The starting design is a 118-residue nanobody (VHH) directed against a bacterial protein of the tautomerase family. All structures and binding effects described here are computational predictions, with no experimental measurement behind them.

Target sequence: MPLSKIEVCYSHLPTTVQALMNAVIQAQREVLQIPEHDRHIRYIEHRPEHFWIPPNKSQKYTLIEICMFYGRSIETKKKLYQTLVKNLTELGIPKDDIFILLQEQALENWGIRGGIAASEIDLGFKVEI

Starting nanobody sequence: QVQLQESGGGLVQAGGSLRLSCAASGYTGDFLQMGWYRQAPGKEREFVAAIFLGGITYYADSVKGRFTISRDNAKNTVYLQMNSLKPEDTAVYYCAAEAFTGEERYYWGQGTQVTVSS

Co-folded model of the target and the binder:
């Protein structure tokens, strides 16, 4: 159930946009064992003048924010970062242009299934892996 | 000056095969992707296939299983093998490349005509 954003300031072709989103989703499926149809990802392209990047980064700077359920181990998080970087570098994005921010939210902060707190339902899968 | 030159188009009967080539010249860096688009008369240009620097490929649903994109790193050339051609595949096929570096982000070839007769 992760909610993901990819933010860039470079105008990619549509197939590149799909490849970037697939790279992020596949990393989540492999590392977090997310169900195949459970995809929540947005791609946001900024005008360059509205997206200030660090001086040592290129135009291919790619910001990835992932919000997920609280409870994943540090080992799982490290593997997620490594897998994201691997998948994006395989597309050609330089590893030094990839920035990942992970946000964890307690189950009570997720309103799902028409407005029910996730803490009050049986999710049917492990959260702590 | 960066140039993409397509070749291999022509007339072929339905069920036949063609192999398109697109050679890039005048670019010293790597392209993030190279690919093929097509435009039939009176229609908008549509995506056909792409191959990324790391080898990952994408295909339009209408060509999956019939077309194969590949890349020759030594020649800086991308190929489109088109099998089981249908009259609906008739179009001008354009090579496209997304720049990884440089001032231009996208480059397009002039196009090559593919005509599939019934």
């Amino acid at each position: 159930m992760p909610l993901s954003k990819i933010e860039v300031c470079y105008s990619h072709l549509p197939t590149t946009v799909q490849a970037l989103m697939n790279a992020v989703i596949q990393a989540q499926r492999e590392v977090l064992q997310i169900p195949e149809h459970d995809r929540h990802i947005r791609y946001i392209e900024h005008r360059p003048e509205h997206f200030w990047i660090p001086p040592n980064k290129s135009q291919k700077y790619t910001l990835i924010e992932i919000c997920m359920f609280y409870g994943r181990s540090i080992e799982t998080k490290k593997k997620l970062y490594q897998t994201l970087v691997k998948n994006l570098t395989e597309l050609g994005i330089p590893k030094d242009d990839i920035f990942i921010l992970l946000q964890e939210q307690a189950l009570e902060n997720w309103g799902i299934r028409g407005g029910i707190a996730a803490s009050e339902i049986d999710l049917g899968f492990k959260v702590e892996i | 000056q960066v140039q993409l030159q397509e070749s291999g188009g022509g007339l072929v009967q339905a069920g036949g095969s063609l192999r398109l080539s697109c050679a890039a010249s005048g670019y010293t860096g790597d392209f993030l992707q190279m690919g093929w688009y097509r435009q039939a008369p009176g229609k908008e240009r549509e995506f056909v296939a792409a191959i990324f620097l790391g080898g990952i490929t994408y295909y339009a649903d209408s060509v999956k299983g019939r077309f194969t994109i590949s890349r020759d790193n030594a020649k800086n050339t991308v190929y489109l093998q088109m099998n089981s051609l249908k009259p609906e595949d008739t179009a001008v096929y354009y090579c496209a490349a997304e720049a990884f570096t440089g001032e231009e982000r996208y480059y397009w070839g002039q196009g090559t005509q593919v005509t599939v007769s019934s």

Residues are numbered sequentially along each chain, not by an antibody scheme. The nanobody's CDR3 lies along the target loop from Tyr10 to Leu13 and reaches target Lys60 and Ile93. CDR2 covers helical target residues, including Thr16, Ala19 and Leu91, while CDR1 meets target Thr15, Thr16 and Gly92.

The first variant, R105L in CDR3, has higher predicted affinity. Both arginine and leucine lie against target Tyr10 and Ser11, and the arginine makes no hydrogen bond or salt bridge with the target. Leucine plausibly supplies similar contact without bringing an unpaired charge to the interface. This variant becomes the working design.

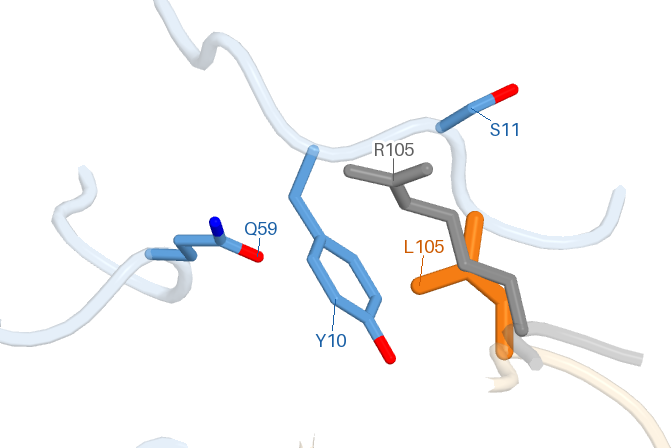
R105L beside target Tyr10, Ser11 and Gln59, with the old side chain in gray, the new one in orange and target residues in blue. These views use one predicted model apiece and draw its polar contacts as dashes; the text follows the consensus of the predictions, so the two can differ.

F100Y, also in CDR3, is expected to reduce affinity sharply. Binder Phe100 rests against target Tyr10, Gln59 and Lys60, whereas the tyrosine variant cannot be placed reliably on the target. The added hydroxyl may lack room or a partner. The substitution is dropped.

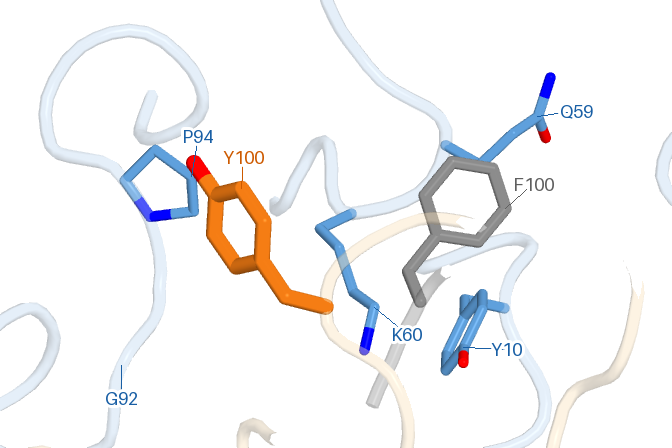
F100Y with target Tyr10, Gln59, Lys60, Gly92 and Pro94.

With F52Y in CDR2, predicted affinity is much lower. Binder Phe52 sits on a largely nonpolar helical patch formed by target Thr16, Ala19 and Leu91, where a hydroxyl could be costly to bury. No dependable binding geometry emerges, and phenylalanine stays.

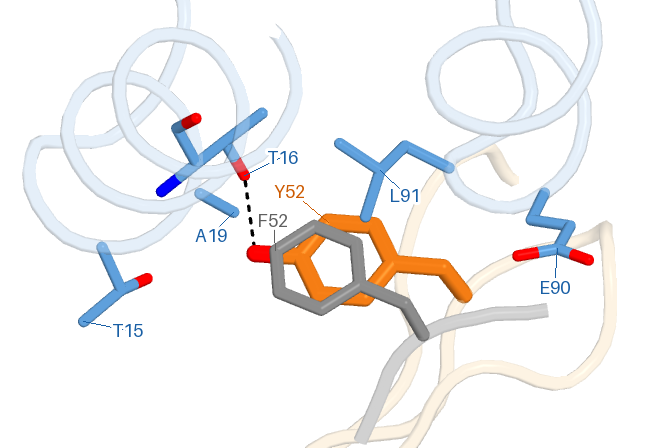
F52Y with target Thr15, Thr16, Ala19, Glu90 and Leu91.

Y106T in CDR3 lowers predicted affinity. Binder Tyr106 hydrogen-bonds to target Ser11, including its backbone, and lies against target His12 and Leu13. The variant's placement is uncertain, but a small, polar threonine probably covers this loop poorly. It is not carried forward.

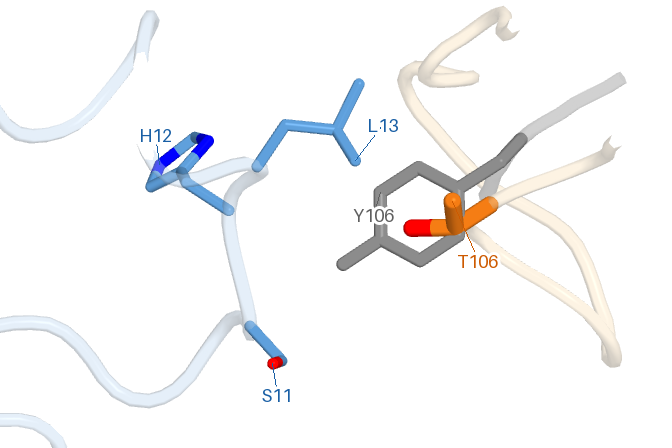
Y106T with target Ser11, His12 and Leu13.

A large drop in predicted affinity follows G54T in CDR2. Binder Gly54 forms a backbone-to-backbone hydrogen bond with target Glu90, and the variant has no well-defined bound position. A branched side chain may crowd the target helix or disfavor a loop shape that glycine allows. Glycine is retained.

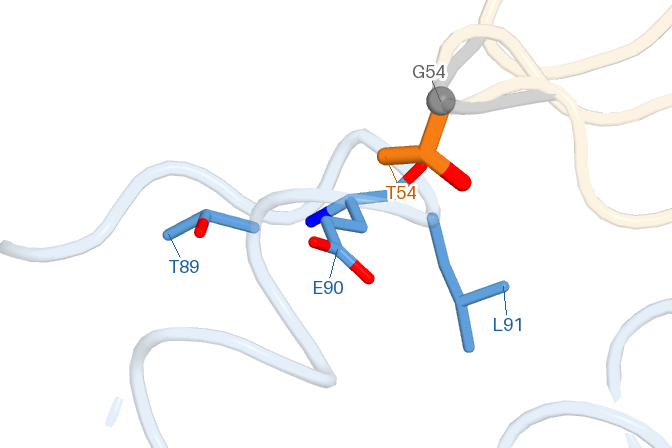
G54T, laid onto the earlier design's pose, with target Thr89, Glu90 and Leu91.

F52L is expected to reduce affinity greatly. Leucine is nonpolar like the phenylalanine it replaces, yet the variant does not settle convincingly on the target. Covering target Thr16, Ala19 and Leu91 may take the breadth of a flat ring. The working design is unchanged.

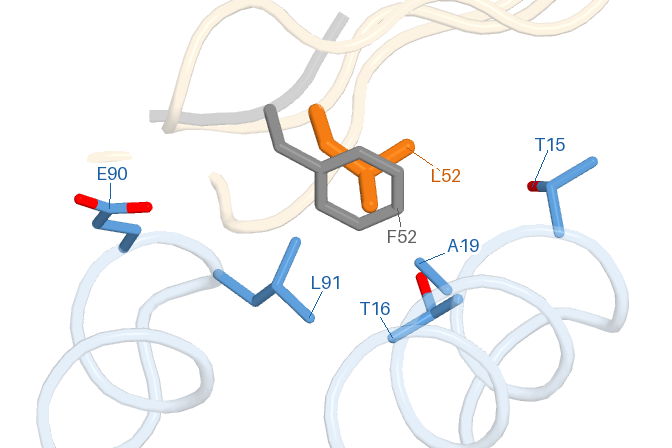
F52L with target Thr15, Thr16, Ala19, Thr89, Glu90, Leu91 and Gly92.

Y106I is expected to enhance affinity. Isoleucine gives up the tyrosine's hydrogen bonds to target Ser11 but fits against Ser11, His12 and Leu13. Since threonine is also branched and fares worse, nonpolar bulk seems to be what this loop favors.

Contacts shift elsewhere too. Binder Tyr37 gains a hydrogen bond to target Thr15, and binder Ala50 and Ala96 now touch target Thr15 and Leu13, respectively. Binder Gly54 loses its bond to target Glu90, and binder Tyr58 loses contact with target Gln18 and its hydrogen bond to Asn22. The benefit may therefore come partly from a reseating of the nanobody. The working design is now R105L+Y106I.

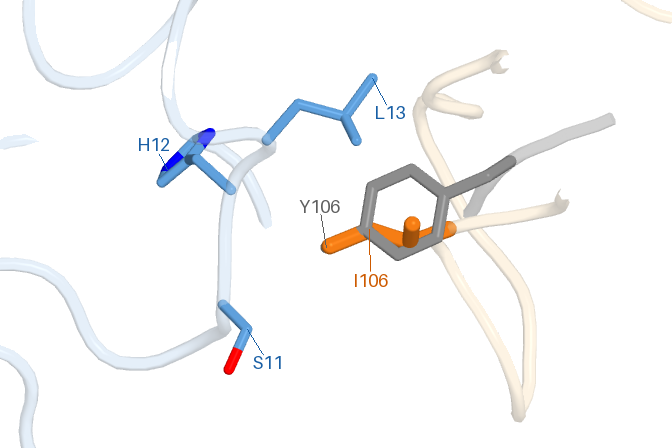
Y106I with target Ser11, His12 and Leu13.

Y58I in CDR2 leaves predicted affinity essentially unchanged. Tyrosine touches target Thr15 and Ala19, while isoleucine keeps only Ala19, suggesting that the ring adds little in this arrangement. The working design keeps Tyr58.

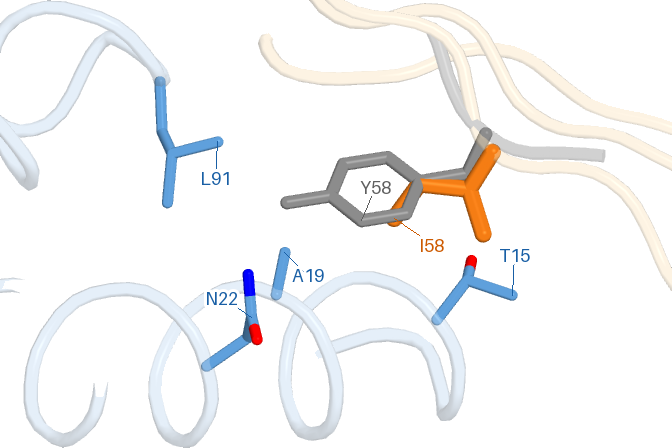
Y58I with target Thr15, Ala19, Asn22 and Leu91.

For L105Y, predicted affinity is lower. Binder Leu105 at this stage contacts target Tyr10 and Gln59, but tyrosine reaches only Tyr10. The shifts that accompanied Y106I also reverse: binder Gly54 and Tyr58 recover their earlier contacts, while Tyr37, Ala50 and Ala96 lose their new ones. The larger ring may push the nanobody back toward a less favorable seating, and leucine remains.

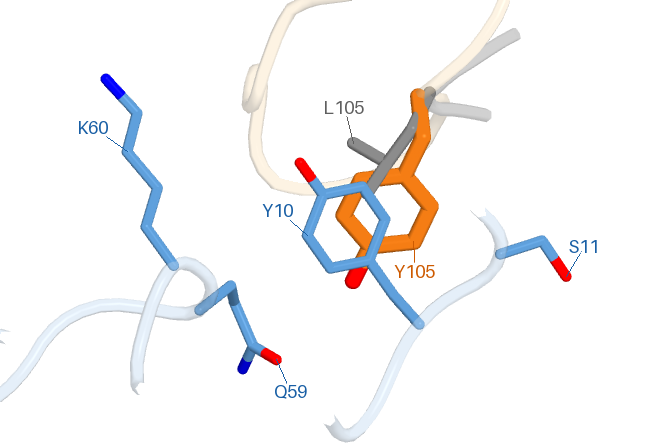
L105Y with target Tyr10, Ser11, Gln59 and Lys60.

I56F in CDR2 gives much lower predicted affinity. Binder Ile56 nestles against target Glu90 and Leu91, and with phenylalanine the complex cannot be modelled with confidence. The rigid ring may be too large for the space beside this helix. The variant is set aside.

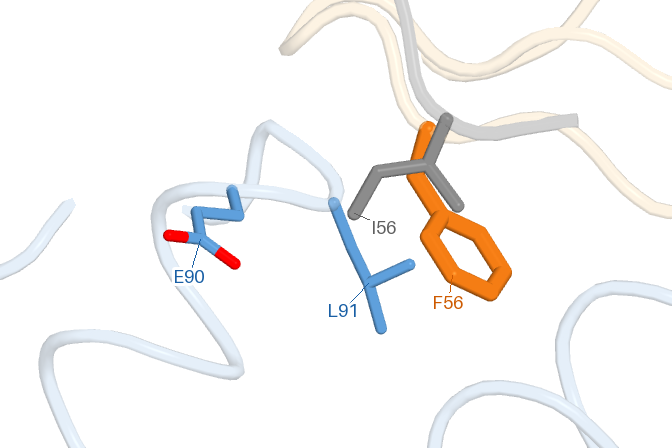
I56F with target Glu90 and Leu91.

Predicted affinity falls steeply with F52M. Binder Phe52 here spans target Thr15, Thr16, Ala19 and Leu91, whereas the methionine variant finds no reliable position. A flexible nonpolar chain appears to be a poor stand-in for the ring, which is kept.

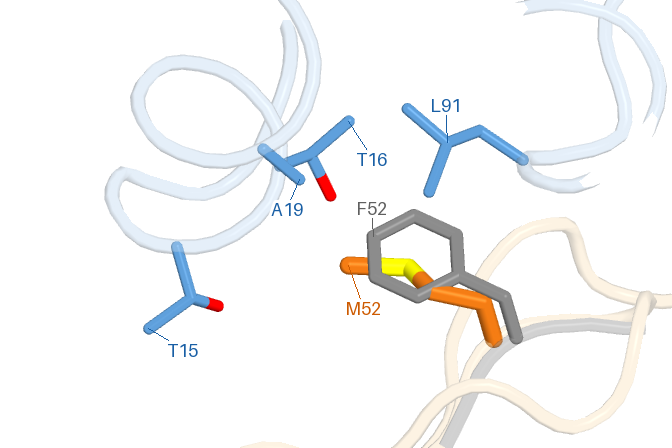
F52M with target Thr15, Thr16, Ala19 and Leu91.

F52L, now on the R105L+Y106I background, is again expected to reduce affinity sharply. The phenylalanine's contacts with the two target helices give way to an uncertain placement. Y106I evidently does not compensate for losing the ring, and the substitution is discarded.

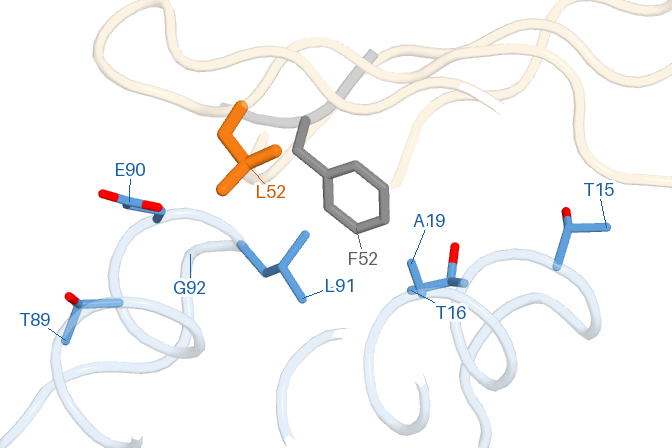
F52L with target Thr15, Thr16, Ala19, Thr89, Glu90, Leu91 and Gly92.

E103P in CDR3 raises predicted affinity. Neither glutamate nor proline makes a persistent contact with the target, so contacts do not explain the result. Proline might stiffen the loop in a useful shape, or removing the charge might help. The working design becomes E103P+R105L+Y106I.

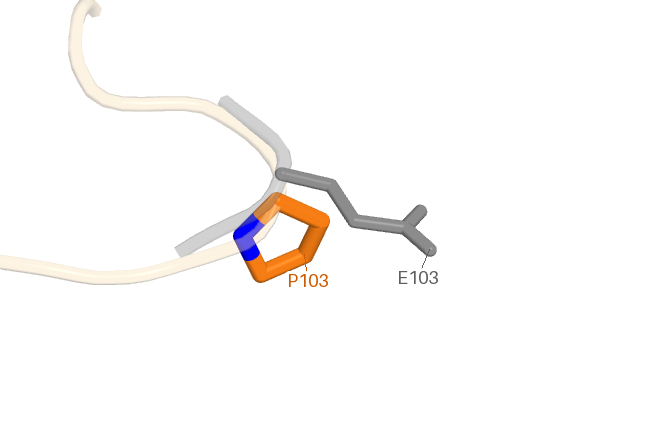
E103P, with no target residue close enough to be drawn.

On this background, F52Y makes predicted affinity far lower. Tyrosine hydrogen-bonds to target Thr16 and to the backbone of Thr15 and Thr16, and still touches Leu91, but it loses the phenylalanine's packing against Thr15 and Ala19. Binder Gln33 loses its hydrogen bond to target Thr16, binder Glu98 its packing against the same residue, and binder Ala50 its contact with target Thr15. The hydroxyl seems to be accommodated at the expense of the surrounding fit, so Phe52 stays.

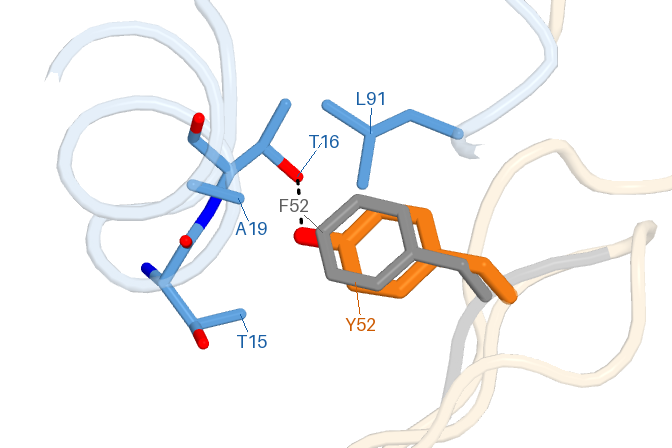
F52Y with target Thr15, Thr16, Ala19 and Leu91.

F100E is expected to reduce affinity substantially. Binder Phe100 now lies against target Lys60 and Gly92. Although glutamate could in principle pair with the lysine, the variant yields no trustworthy bound structure. Together with F100Y, this suggests a preference for a wholly nonpolar side chain, and phenylalanine is retained.

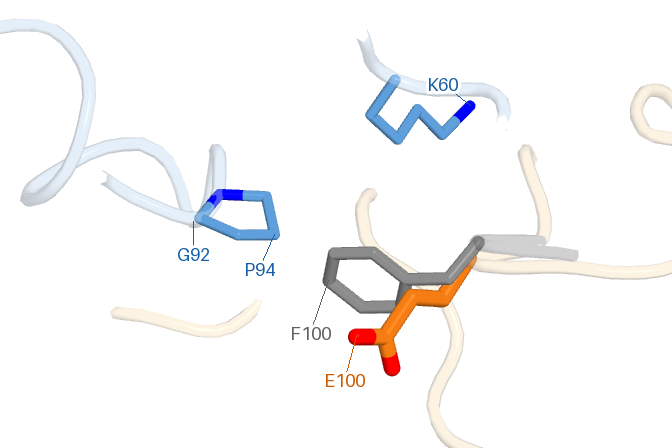
F100E, laid onto the earlier design's pose, with target Lys60, Gly92 and Pro94.

With L32F in CDR1, predicted affinity is higher. Leucine touches target Lys60, Gly92 and Ile93; phenylalanine keeps these contacts and extends to target Thr16 and Leu91. The larger ring probably fills space between the target's helices and neighboring loops. L32F joins the working design.

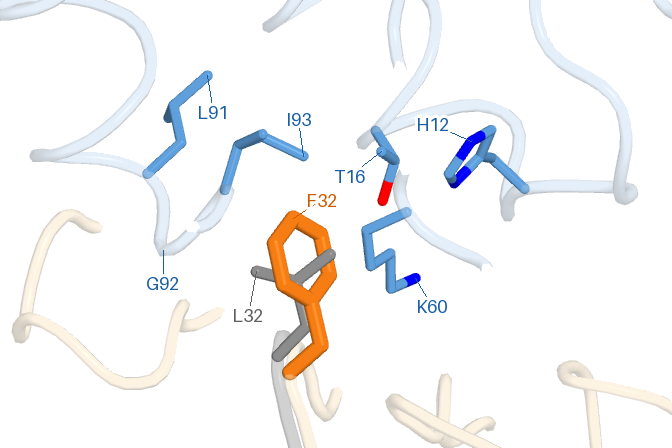
L32F with target His12, Thr16, Lys60, Leu91, Gly92 and Ile93.

In the presence of Phe32, F52Y lowers predicted affinity, though less severely than before. Tyrosine hydrogen-bonds to target Thr16, including its backbone, and stays against Thr16 and Leu91, but again loses Ala19. Binder Tyr58 gains contact with target Leu91, while binder Glu98 no longer packs against target Thr16. The new hydrogen bonds apparently do not repay the disturbed packing, and the substitution is not kept.

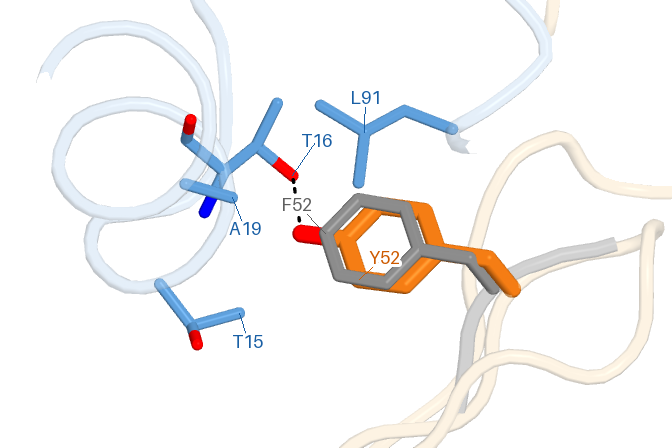
F52Y with target Thr15, Thr16, Ala19 and Leu91.

The best design overall is L32F+E103P+R105L+Y106I. Its predicted affinity is much higher than that of the starting nanobody, and its interface is modelled with moderate confidence.

Final nanobody sequence: QVQLQESGGGLVQAGGSLRLSCAASGYTGDFFQMGWYRQAPGKEREFVAAIFLGGITYYADSVKGRFTISRDNAKNTVYLQMNSLKPEDTAVYYCAAEAFTGPELIYWGQGTQVTVSS

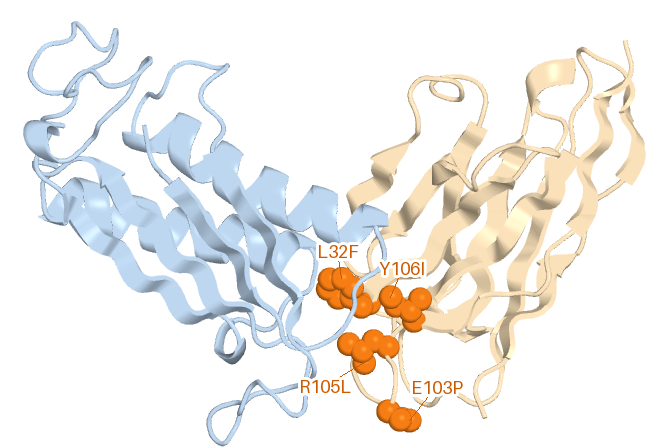
The whole final complex, with the target in pale blue, the binder in pale orange and the side chains that differ from the start as orange spheres.

For this target, the predictions favor closely fitted nonpolar side chains. Phenylalanine is preferred at binder position 52, over target Thr16, Ala19 and Leu91; at position 32, reaching from target Thr16 to Lys60 and Ile93; and at position 100, against target Lys60. Aliphatic residues suit binder positions 105 and 106, with leucine by target Tyr10 and Gln59 and isoleucine along target Ser11 to Leu13. Near target Glu90, the binder does best with Gly54 and Ile56. Proline is favored at position 103 despite making no lasting contact, and position 58 accepts tyrosine or isoleucine.

Polar contacts accompany this packing in the final model. Binder Glu98 hydrogen-bonds to target His12, Thr16 and the Leu13 backbone and forms a salt bridge with Lys60, while binder Gln33 and Tyr37 bond to target Thr16 and Thr15, respectively. These binder positions are not varied, so their contributions remain untested.

The predictions argue against replacing the ring at binder position 52 with leucine or methionine, adding a hydroxyl at 52 or 100, placing glutamate at 100, enlarging 54 or 56, and using arginine or tyrosine at 105 or threonine at 106. At both 52 and 106, good nonpolar fit is favored over a tyrosine's additional hydrogen bonds.